Interviewer: What is the target?

Designer: A winged helix-turn-helix domain-containing protein from Bacteroidales, possibly just one domain of it.

Interviewer: The target sequence is MNKYEIEKNAGLIWNLLNTRYYWSYTELRTESHLSDMELGAAIGWLAHEDKIEIDMGNETSVQRFHYLC

The starting antibody Fv is VH: QVQLVQSGAEVKKPGSSVKVSCEASGVTFGDFVISWVRQAPGQGLEWMGGILPIYDRINYAQKFQGRVTITADGLTSTVYMELSRLRSEDTAVYFCARADLSGDEITYAMDIWGQGTMVTVSA VL: DIQMTQSPSSLSASVGDRVTITCRASQSISSYLNWYQQKPGKAPSLLIFSASSLQSGVPSRFSGSGSGTDFTLTISSLQPEDFATYYCQQDLIIPWTFGQGTKVEIK

Structure prediction before any mutation:
Amino acid sequence: MNKYEIEKNAGLIWNLLNTRYYWSYTELRTESHLSDMELGAAIGWLAHEDKIEIDMGNETSVQRFHYLC
Amino acid sequence: QVQLVQSGAEVKKPGSSVKVSCEASGVTFGDFVISWVRQAPGQGLEWMGGILPIYDRINYAQKFQGRVTITADGLTSTVYMELSRLRSEDTAVYFCARADLSGDEITYAMDIWGQGTMVTVSA
Amino acid sequence: DIQMTQSPSSLSASVGDRVTITCRASQSISSYLNWYQQKPGKAPSLLIFSASSLQSGVPSRFSGSGSGTDFTLTISSLQPEDFATYYCQQDLIIPWTFGQGTKVEIK
Repeated sequence: MNKYEIEKNAGLIWNLLNTRYYWSYTELRTESHLSDMELGAAIGWLAHEDKIEIDMGNETSVQRFHYLC
Repeated sequence: QVQLVQSGAEVKKPGSSVKVSCEASGVTFGDFVISWVRQAPGQGLEWMGGILPIYDRINYAQKFQGRVTITADGLTSTVYMELSRLRSEDTAVYFCARADLSGDEITYAMDIWGQGTMVTVSA
Repeated sequence: DIQMTQSPSSLSASVGDRVTITCRASQSISSYLNWYQQKPGKAPSLLIFSASSLQSGVPSRFSGSGSGTDFTLTISSLQPEDFATYYCQQDLIIPWTFGQGTKVEIK
């Protein structure tokens, strides 16, 4: 998995993030059809670029992903 | 129990604006989206837009982009919807509705609805 | 936008009948499909979320099934209070969109 593929997958994930307010990890994996490795790299790319926020899960809620404008 | 209480019915002239309020009684804003859904007489339901107030994150249906403005006041736990340049086809009941995003699974199903606000646009 | 098409637009039925309403999405929405009931002069109320999950307080005679593009709401034994209009709604992609509604009337 090269840098170009990671960037392409990050674009896919960012486009999904735009269609709702929150996404769970499971929802992103299901709707993107990415493997865990591919999705993790794409999320890391977006987080490094300050394009997403990650709300960590707790006892009563799952981890949430949402885009930053 | 959370209730959404809307402002009263309005009669408006074409070309004017209307602003409808939706107060979330008994609760401060949490992890939920407040949506606006309208229903013309004898017609179905149409989503207009919604706000996630804790992040001030707003989305509009493209059909209403440029005419609808949704705002929130966290001090009063009230959401507002303003529709401008009214036409006769904007005559409808306007509902606010909540989707609770907390918990193990995220759903945007609207589990609490306001009572509706009739807006009549006539010359 | 995702178009939601319900069938039938209306139906007549008797108390005790099994009622089936279908909803078709213009593209796959996985299981991101909700069902609402609306009585005249009232706000809609949530019946089913995530295609098949029963909302708290909703009678078990209501059930939902389907995924992808084709979805079904079933009322196993129609009761007098079930005469209403029913709407499906997708919540995968903004804007959320509703079916046109199915009116269930007394035969």

Where is the site?

Designer: It centres on the target's Thr19 through Ser24, mostly loop, flanked by helical Glu27 and Glu31, strand residues Asp55, Arg64, His66 and Tyr67, and the Thr60 to Val62 loop. Numbering runs sequentially along each chain, without an antibody scheme. All structures and binding outcomes here are computed, not measured. The best design so far is called the parent.

Interviewer: Heavy-chain G50N with light-chain Y32R: good idea or bad idea for binding?

Designer: Bad idea; predicted binding drops. In CDR-H2, Asn50 hydrogen-bonds to and packs against target Tyr21, which glycine bonds through its backbone. In CDR-L1, Tyr32 lies against target Arg20, Glu27 and Glu31; arginine trades that for a salt bridge to Glu27 and puts positive charge beside Arg20. Repulsion may contribute, but the substitutions aren't separated.

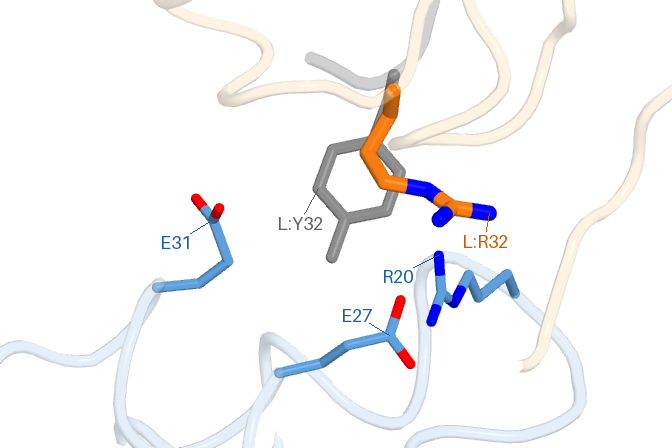
Light-chain Y32R by target Arg20, Glu27 and Glu31, with the old side chain gray, the new orange and target residues blue. Here and below, any dashes link polar atoms that lie close in one sampled model; the text counts only contacts that most of the models share.

Interviewer: Does heavy-chain D31F with L101F make a better binder than the parent?

Designer: No, a far poorer one is predicted. In the parent, both positions touch target Tyr22 and engage Arg64: Asp31 in CDR-H1 by a salt bridge, Leu101 in CDR-H3 through its backbone. The variant has no reliable modelled placement, so its contacts can't explain the result.

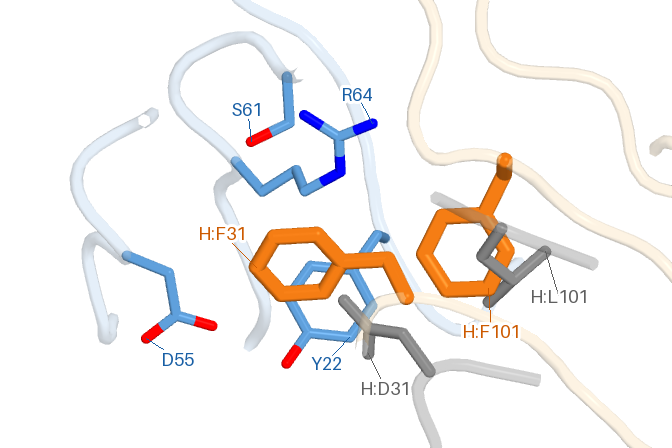
Heavy-chain D31F and L101F with target Tyr22, Asp55, Ser61 and Arg64.

Interviewer: Is heavy-chain R57L tolerated without loss of affinity?

Designer: Yes, and predicted affinity even improves. This CDR-H2 arginine rests on target Tyr21 and hydrogen-bonds to His66. Leucine gives up the bond but nestles against Tyr21, His66 and Tyr67, a ring-rich patch that seems to suit a hydrophobic side chain. Leu57 carries forward.

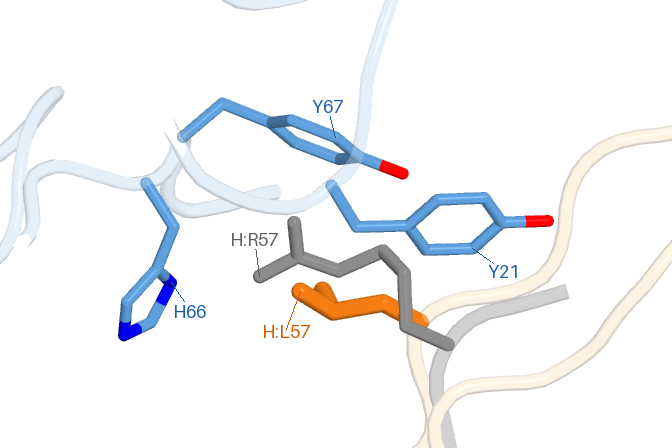
Heavy-chain R57L against target Tyr21, His66 and Tyr67.

Interviewer: Does heavy-chain D31Y show enhanced affinity over the parent?

Designer: No, predicted affinity is greatly diminished. Tyrosine still touches target Tyr22 and adds packing and a hydrogen bond with Asp55, but loses aspartate's hydrogen bond to Tyr22 and salt bridge to Arg64. With the earlier phenylalanine, this suggests the position needs a small acid more than a ring.

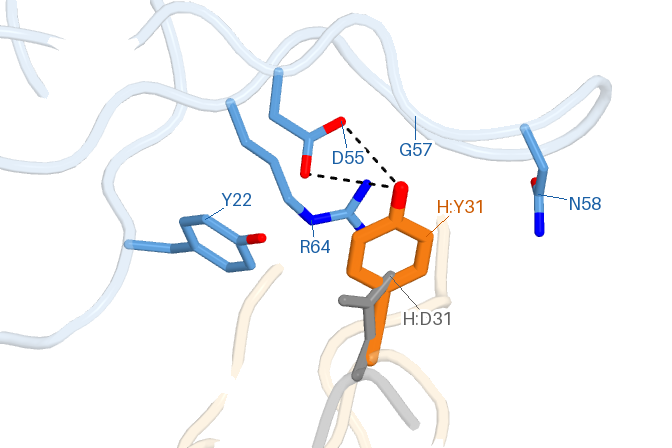
Heavy-chain D31Y near target Tyr22, Asp55 and Arg64.

Interviewer: Should I worry about light-chain I94L?

Designer: No, it's predicted to leave binding alone. Either isomer in CDR-L3 packs against target Thr19, Arg20 and Tyr21 and keeps a backbone-to-backbone hydrogen bond with Thr19. Neighbouring contacts shuffle a little, and the parent stays.

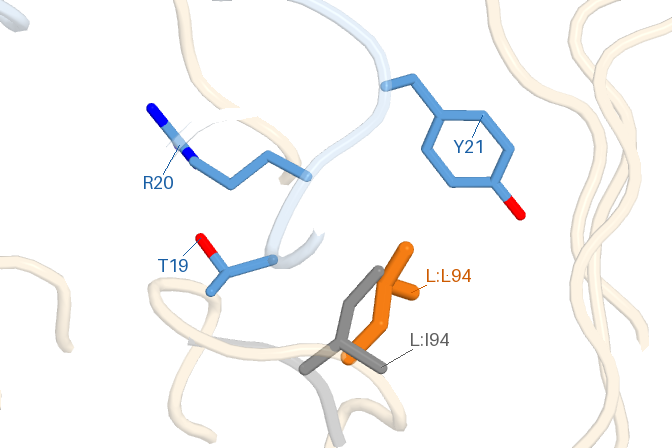
Light-chain I94L beside target Thr19, Arg20 and Tyr21.

Interviewer: Light-chain Y32W: good idea or bad?

Designer: Bad idea; predicted binding drops sharply. Tyrosine packs against target Arg20 and Glu27 and hydrogen-bonds to Glu27. With tryptophan the antibody docks differently, placing that residue against target Asp55 and Arg64, bonded to the backbone of Val62. The larger ring, lacking the hydroxyl, probably fits the original spot poorly.

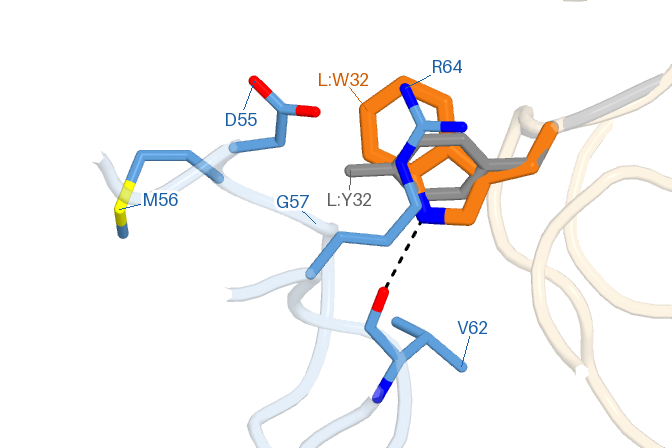
Light-chain Y32W near target Asp55, Val62 and Arg64, with the old binder laid onto the new pose.

Interviewer: Is the heavy-chain Y55R and D104P version a better binder than the parent?

Designer: Yes, it's predicted to be better. In CDR-H2, arginine keeps tyrosine's packing on target Tyr22 and His66, turns a hydrogen bond with target Asp55 into a salt bridge, and adds a hydrogen bond to Tyr22. Position 104 in CDR-H3 only grazes target Thr60 and Val62, before and after. Charge pairing is a plausible explanation, but proline could also help by stiffening the loop. Both carry forward.

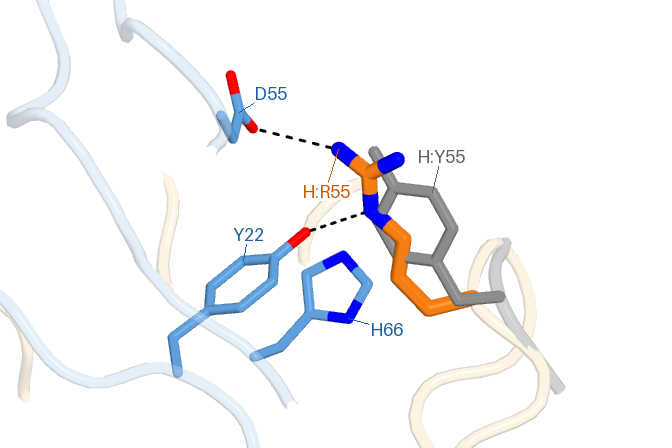
Heavy-chain Y55R with target Tyr22, Asp55 and His66.

Interviewer: Is heavy-chain N59S with S102H tolerated?

Designer: No, much of the predicted affinity is lost, and the pose changes. Serine at 59 in CDR-H2 touches target Tyr21, as asparagine does. In CDR-H3, Ser102 brushes target Thr60, Ser61 and Arg64, while histidine finds no consistent partner. These contacts don't reveal which substitution is responsible.

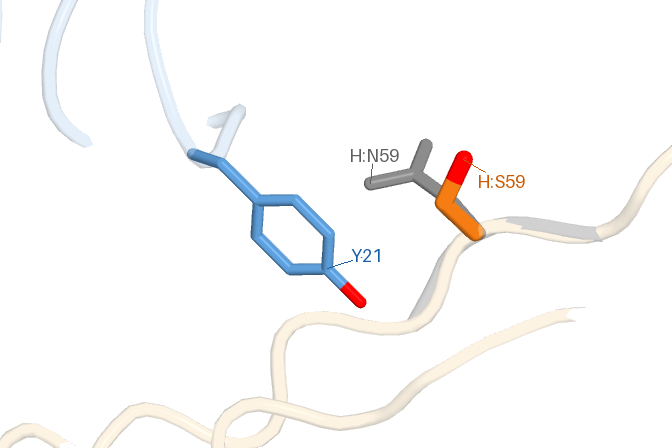
Heavy-chain N59S by target Tyr21, with the old binder laid onto the new pose.

Interviewer: Does light-chain L92F enhance affinity?

Designer: No, predicted affinity is comparable. Leucine and phenylalanine both lean on target Glu31 from CDR-L3, and the ring finds nothing extra. Leu92 stays.

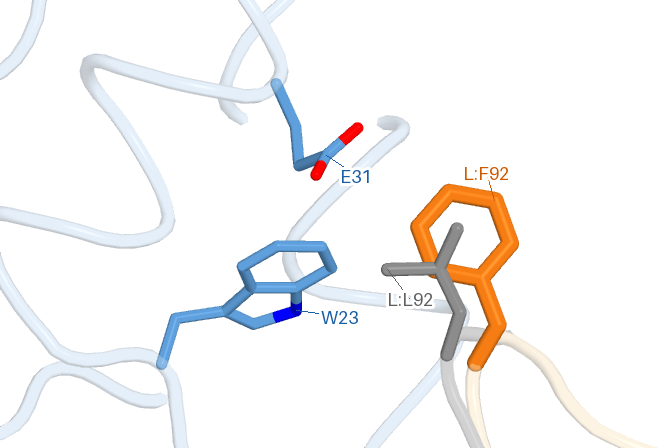
Light-chain L92F near target Trp23 and Glu31.

Interviewer: And light-chain I94L on the current parent: any cause for worry?

Designer: No, predicted binding seems unaffected. Here isoleucine touches only target Thr19, while leucine also reaches Arg20 and Tyr21, keeping the backbone bond. Light-chain Tyr32 and Asp91 gain contacts with Arg20 too, yet none of this brings a clear advantage, so the parent stays.

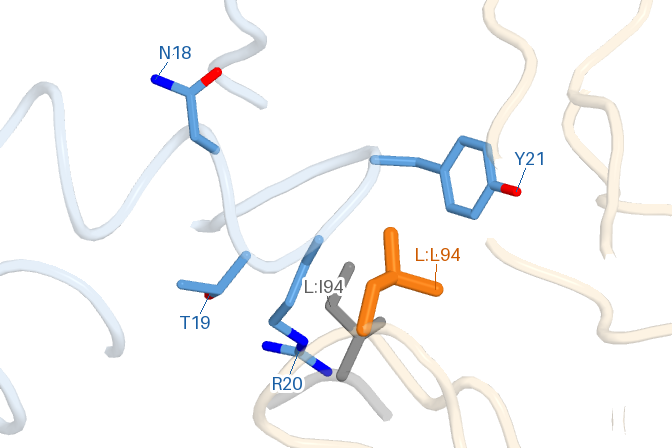
Light-chain I94L with target Asn18, Thr19, Arg20 and Tyr21.

Interviewer: Is light-chain I93A a good idea or a bad one?

Designer: A bad one; predicted binding falls. Ile93 in CDR-L3 packs against target Thr19. With alanine the antibody sits differently, and the residue merely skims target Tyr22 and Glu27. A methyl group may be too short to hold this edge in place.

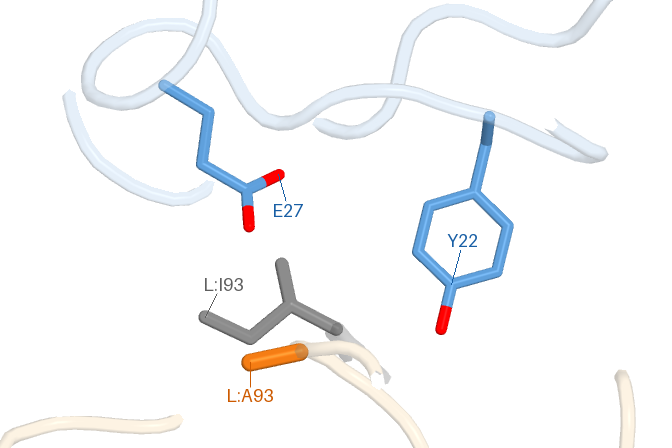
Light-chain I93A near target Tyr22 and Glu27, with the old binder laid onto the new pose.

Interviewer: Does heavy-chain L57R make a better binder than the parent?

Designer: No, a much poorer one in the prediction. The restored arginine keeps target Tyr21 and Tyr67 but leaves His66, reaching toward Arg20 and bonding to the backbone of Asn18. Heavy-chain Arg55 loses its His66 packing as well. Both comparisons at this position suggest the patch prefers leucine to a long, charged chain.

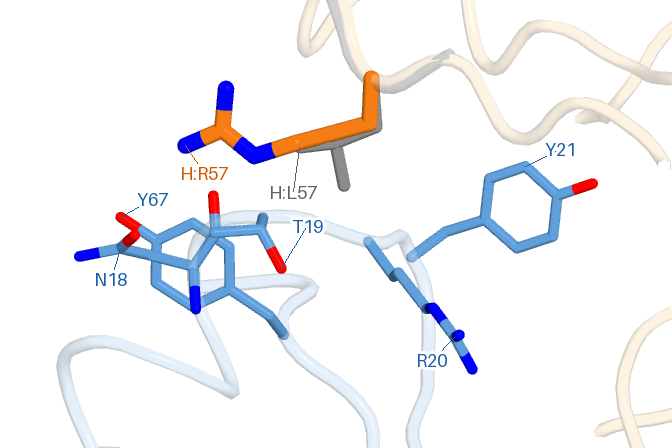
Heavy-chain L57R by target Asn18, Arg20, Tyr21 and Tyr67, with the old binder laid onto the new pose.

Interviewer: Can heavy-chain N59V with L101Y be tolerated without losing affinity?

Designer: No, predicted affinity falls, and the docking shifts. Val59 touches target Arg20 as well as Tyr21. Tyr101 makes no lasting contact, whereas leucine packs against target Tyr22 and bonds to Arg64 through its backbone. A ring may fit badly there, though the paired substitutions leave that uncertain.

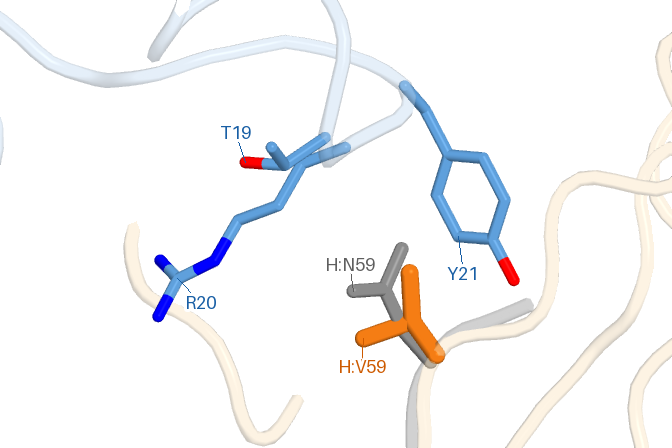
Heavy-chain N59V near target Thr19, Arg20 and Tyr21, with the old binder laid onto the new pose.

Interviewer: Does light-chain I93R with I94L show enhanced affinity?

Designer: Yes, predicted affinity is enhanced. Arg93 keeps isoleucine's packing on target Thr19 and adds a salt bridge to Glu31. Leu94 again spreads onto target Arg20 and Tyr21, and light-chain Tyr32, Asp91 and Leu92 gain contacts with Arg20. Since I94L alone is neutral on this parent, arginine probably makes the difference, perhaps together with leucine. Both carry forward.

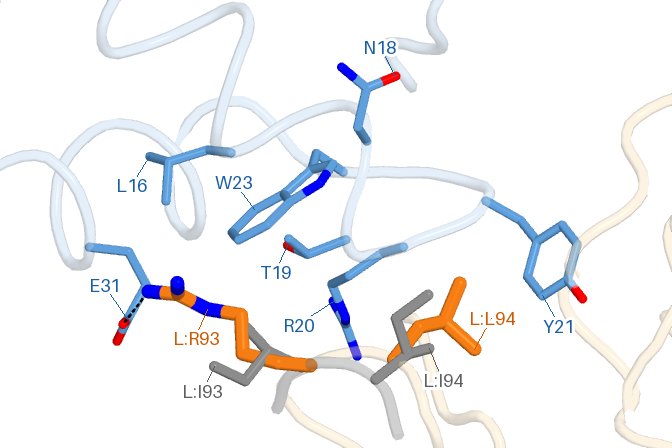
Light-chain I93R and I94L with target Thr19, Arg20, Tyr21 and Glu31.

Interviewer: Should light-chain L92F worry me on this parent?

Designer: No, it appears to leave predicted binding alone. Both residues touch target Glu31 and bond to Arg20 through the backbone, which needs no particular side chain. Light-chain Tyr32 and Asp91 each give up a contact, and Arg93 comes near target Arg20's like charge, without evident cost. Leu92 stays.

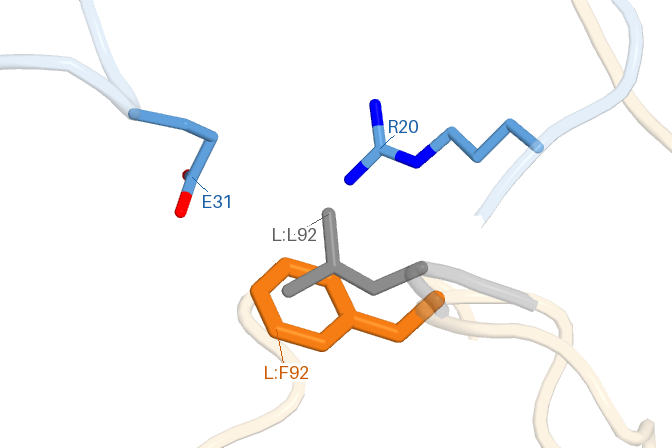
Light-chain L92F by target Arg20 and Glu31.

Interviewer: Heavy-chain I51K: good or bad for binding?

Designer: Neither, really. Predicted binding holds steady. This CDR-H2 position hardly reaches target Tyr21 with either side chain, which probably explains the indifference, although heavy-chain Asn59 slips off Tyr21. The parent keeps isoleucine.

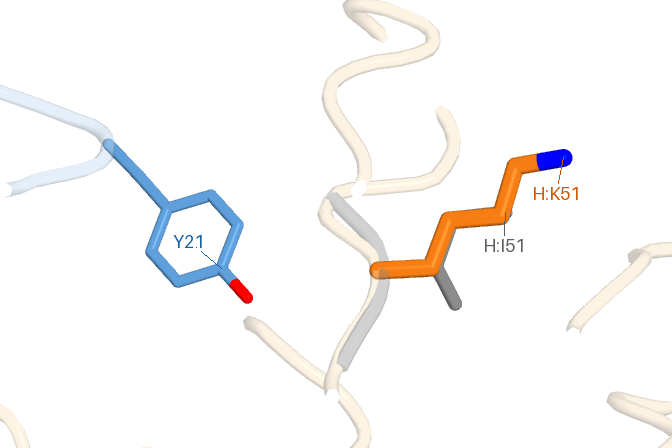
Heavy-chain I51K near target Tyr21.

Interviewer: Is the heavy-chain Y108H version a better binder than the parent?

Designer: Yes, it's the better binder as modelled. In CDR-H3, histidine preserves tyrosine's packing on target Arg20 and Tyr21 and its hydrogen bonds to the Tyr21 and Tyr22 backbone. It adds a hydrogen bond to Arg20 and packing on Tyr22, while heavy-chain Gly103 gains backbone bonds with target Thr60, Ser61 and Val62. The smaller ring may let the loop settle closer, outweighing the loss of light-chain Leu92 contacts and Arg93's salt bridge. His108 carries forward.

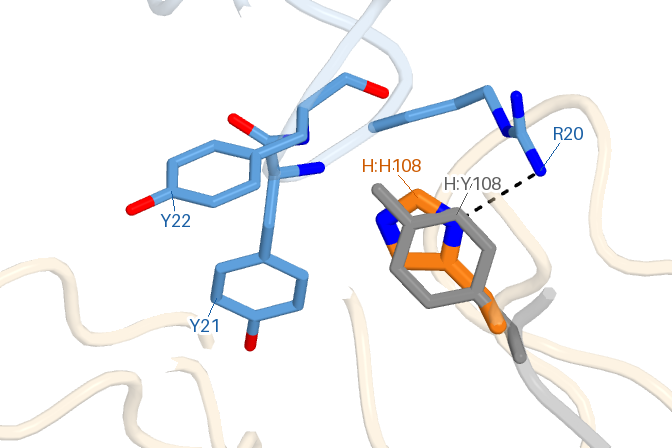
Heavy-chain Y108H against target Arg20, Tyr21 and Tyr22.

Interviewer: Is heavy-chain L57V with L101E tolerated?

Designer: No, predicted affinity falls steeply. The shorter Val57 keeps target Tyr21 but no longer reaches His66. Glu101 still touches target Tyr22, but puts a charge where leucine offers hydrocarbon, and heavy-chain Asp31 loses its hold on that ring. Either substitution could be responsible, and neither is kept.

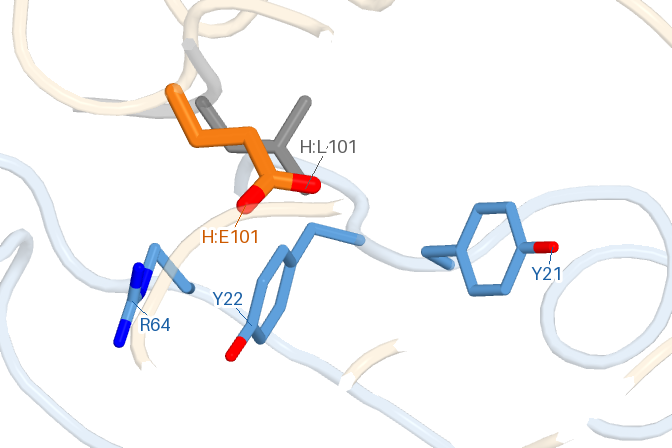
Heavy-chain L101E near target Tyr21, Tyr22 and Arg64.

Interviewer: Which design comes out best overall?

Designer: The one with heavy-chain Y55R, R57L, D104P and Y108H and light-chain I93R and I94L. It has a confidently modelled interface and is predicted to bind far better than the start.

Its sequence is VH: QVQLVQSGAEVKKPGSSVKVSCEASGVTFGDFVISWVRQAPGQGLEWMGGILPIRDLINYAQKFQGRVTITADGLTSTVYMELSRLRSEDTAVYFCARADLSGPEITHAMDIWGQGTMVTVSA VL: DIQMTQSPSSLSASVGDRVTITCRASQSISSYLNWYQQKPGKAPSLLIFSASSLQSGVPSRFSGSGSGTDFTLTISSLQPEDFATYYCQQDLRLPWTFGQGTKVEIK

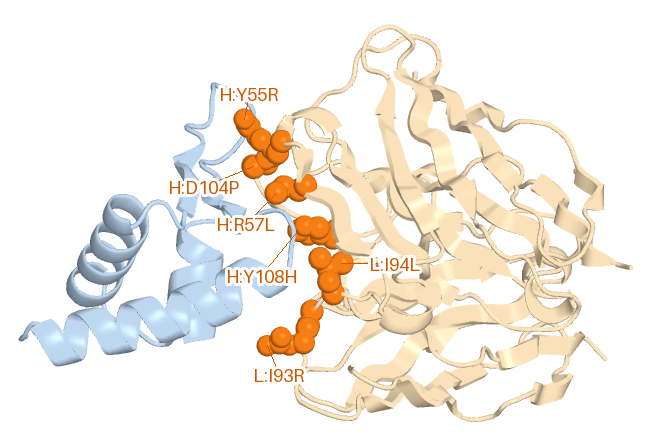
The whole final complex, with the target pale blue, the binder pale orange and side chains that differ from the start as orange spheres.

Interviewer: What does this target want from a binder?

Designer: The predictions favor surrounding target Arg20, Tyr21 and Tyr22. Heavy-chain Val33, Leu52, Leu57, Leu101 and Ile106 and light-chain Leu94 and Trp96 supply hydrophobic packing, while a compact polar ring at heavy-chain 108 bonds to that loop's backbone. Around this core, they favor matched polar partners: heavy-chain Asp31 for target Arg64, heavy-chain Arg55 for target Asp55, light-chain Asp91 for target Arg20 and light-chain Tyr32 for target Glu27. Light-chain 93 seems to need enough length to reach target Thr19; arginine serves, though its salt bridge doesn't persist.

The predictions favor avoiding tyrosine at heavy-chain 31, arginine at heavy-chain 57, tryptophan at light-chain 32 and alanine at light-chain 93. Replacing heavy-chain Asn59 or Leu101 also fares badly, but only paired substitutions support that. Heavy-chain 51 and light-chain 92 and 94 accept the alternatives tried, with no predicted gain on their own.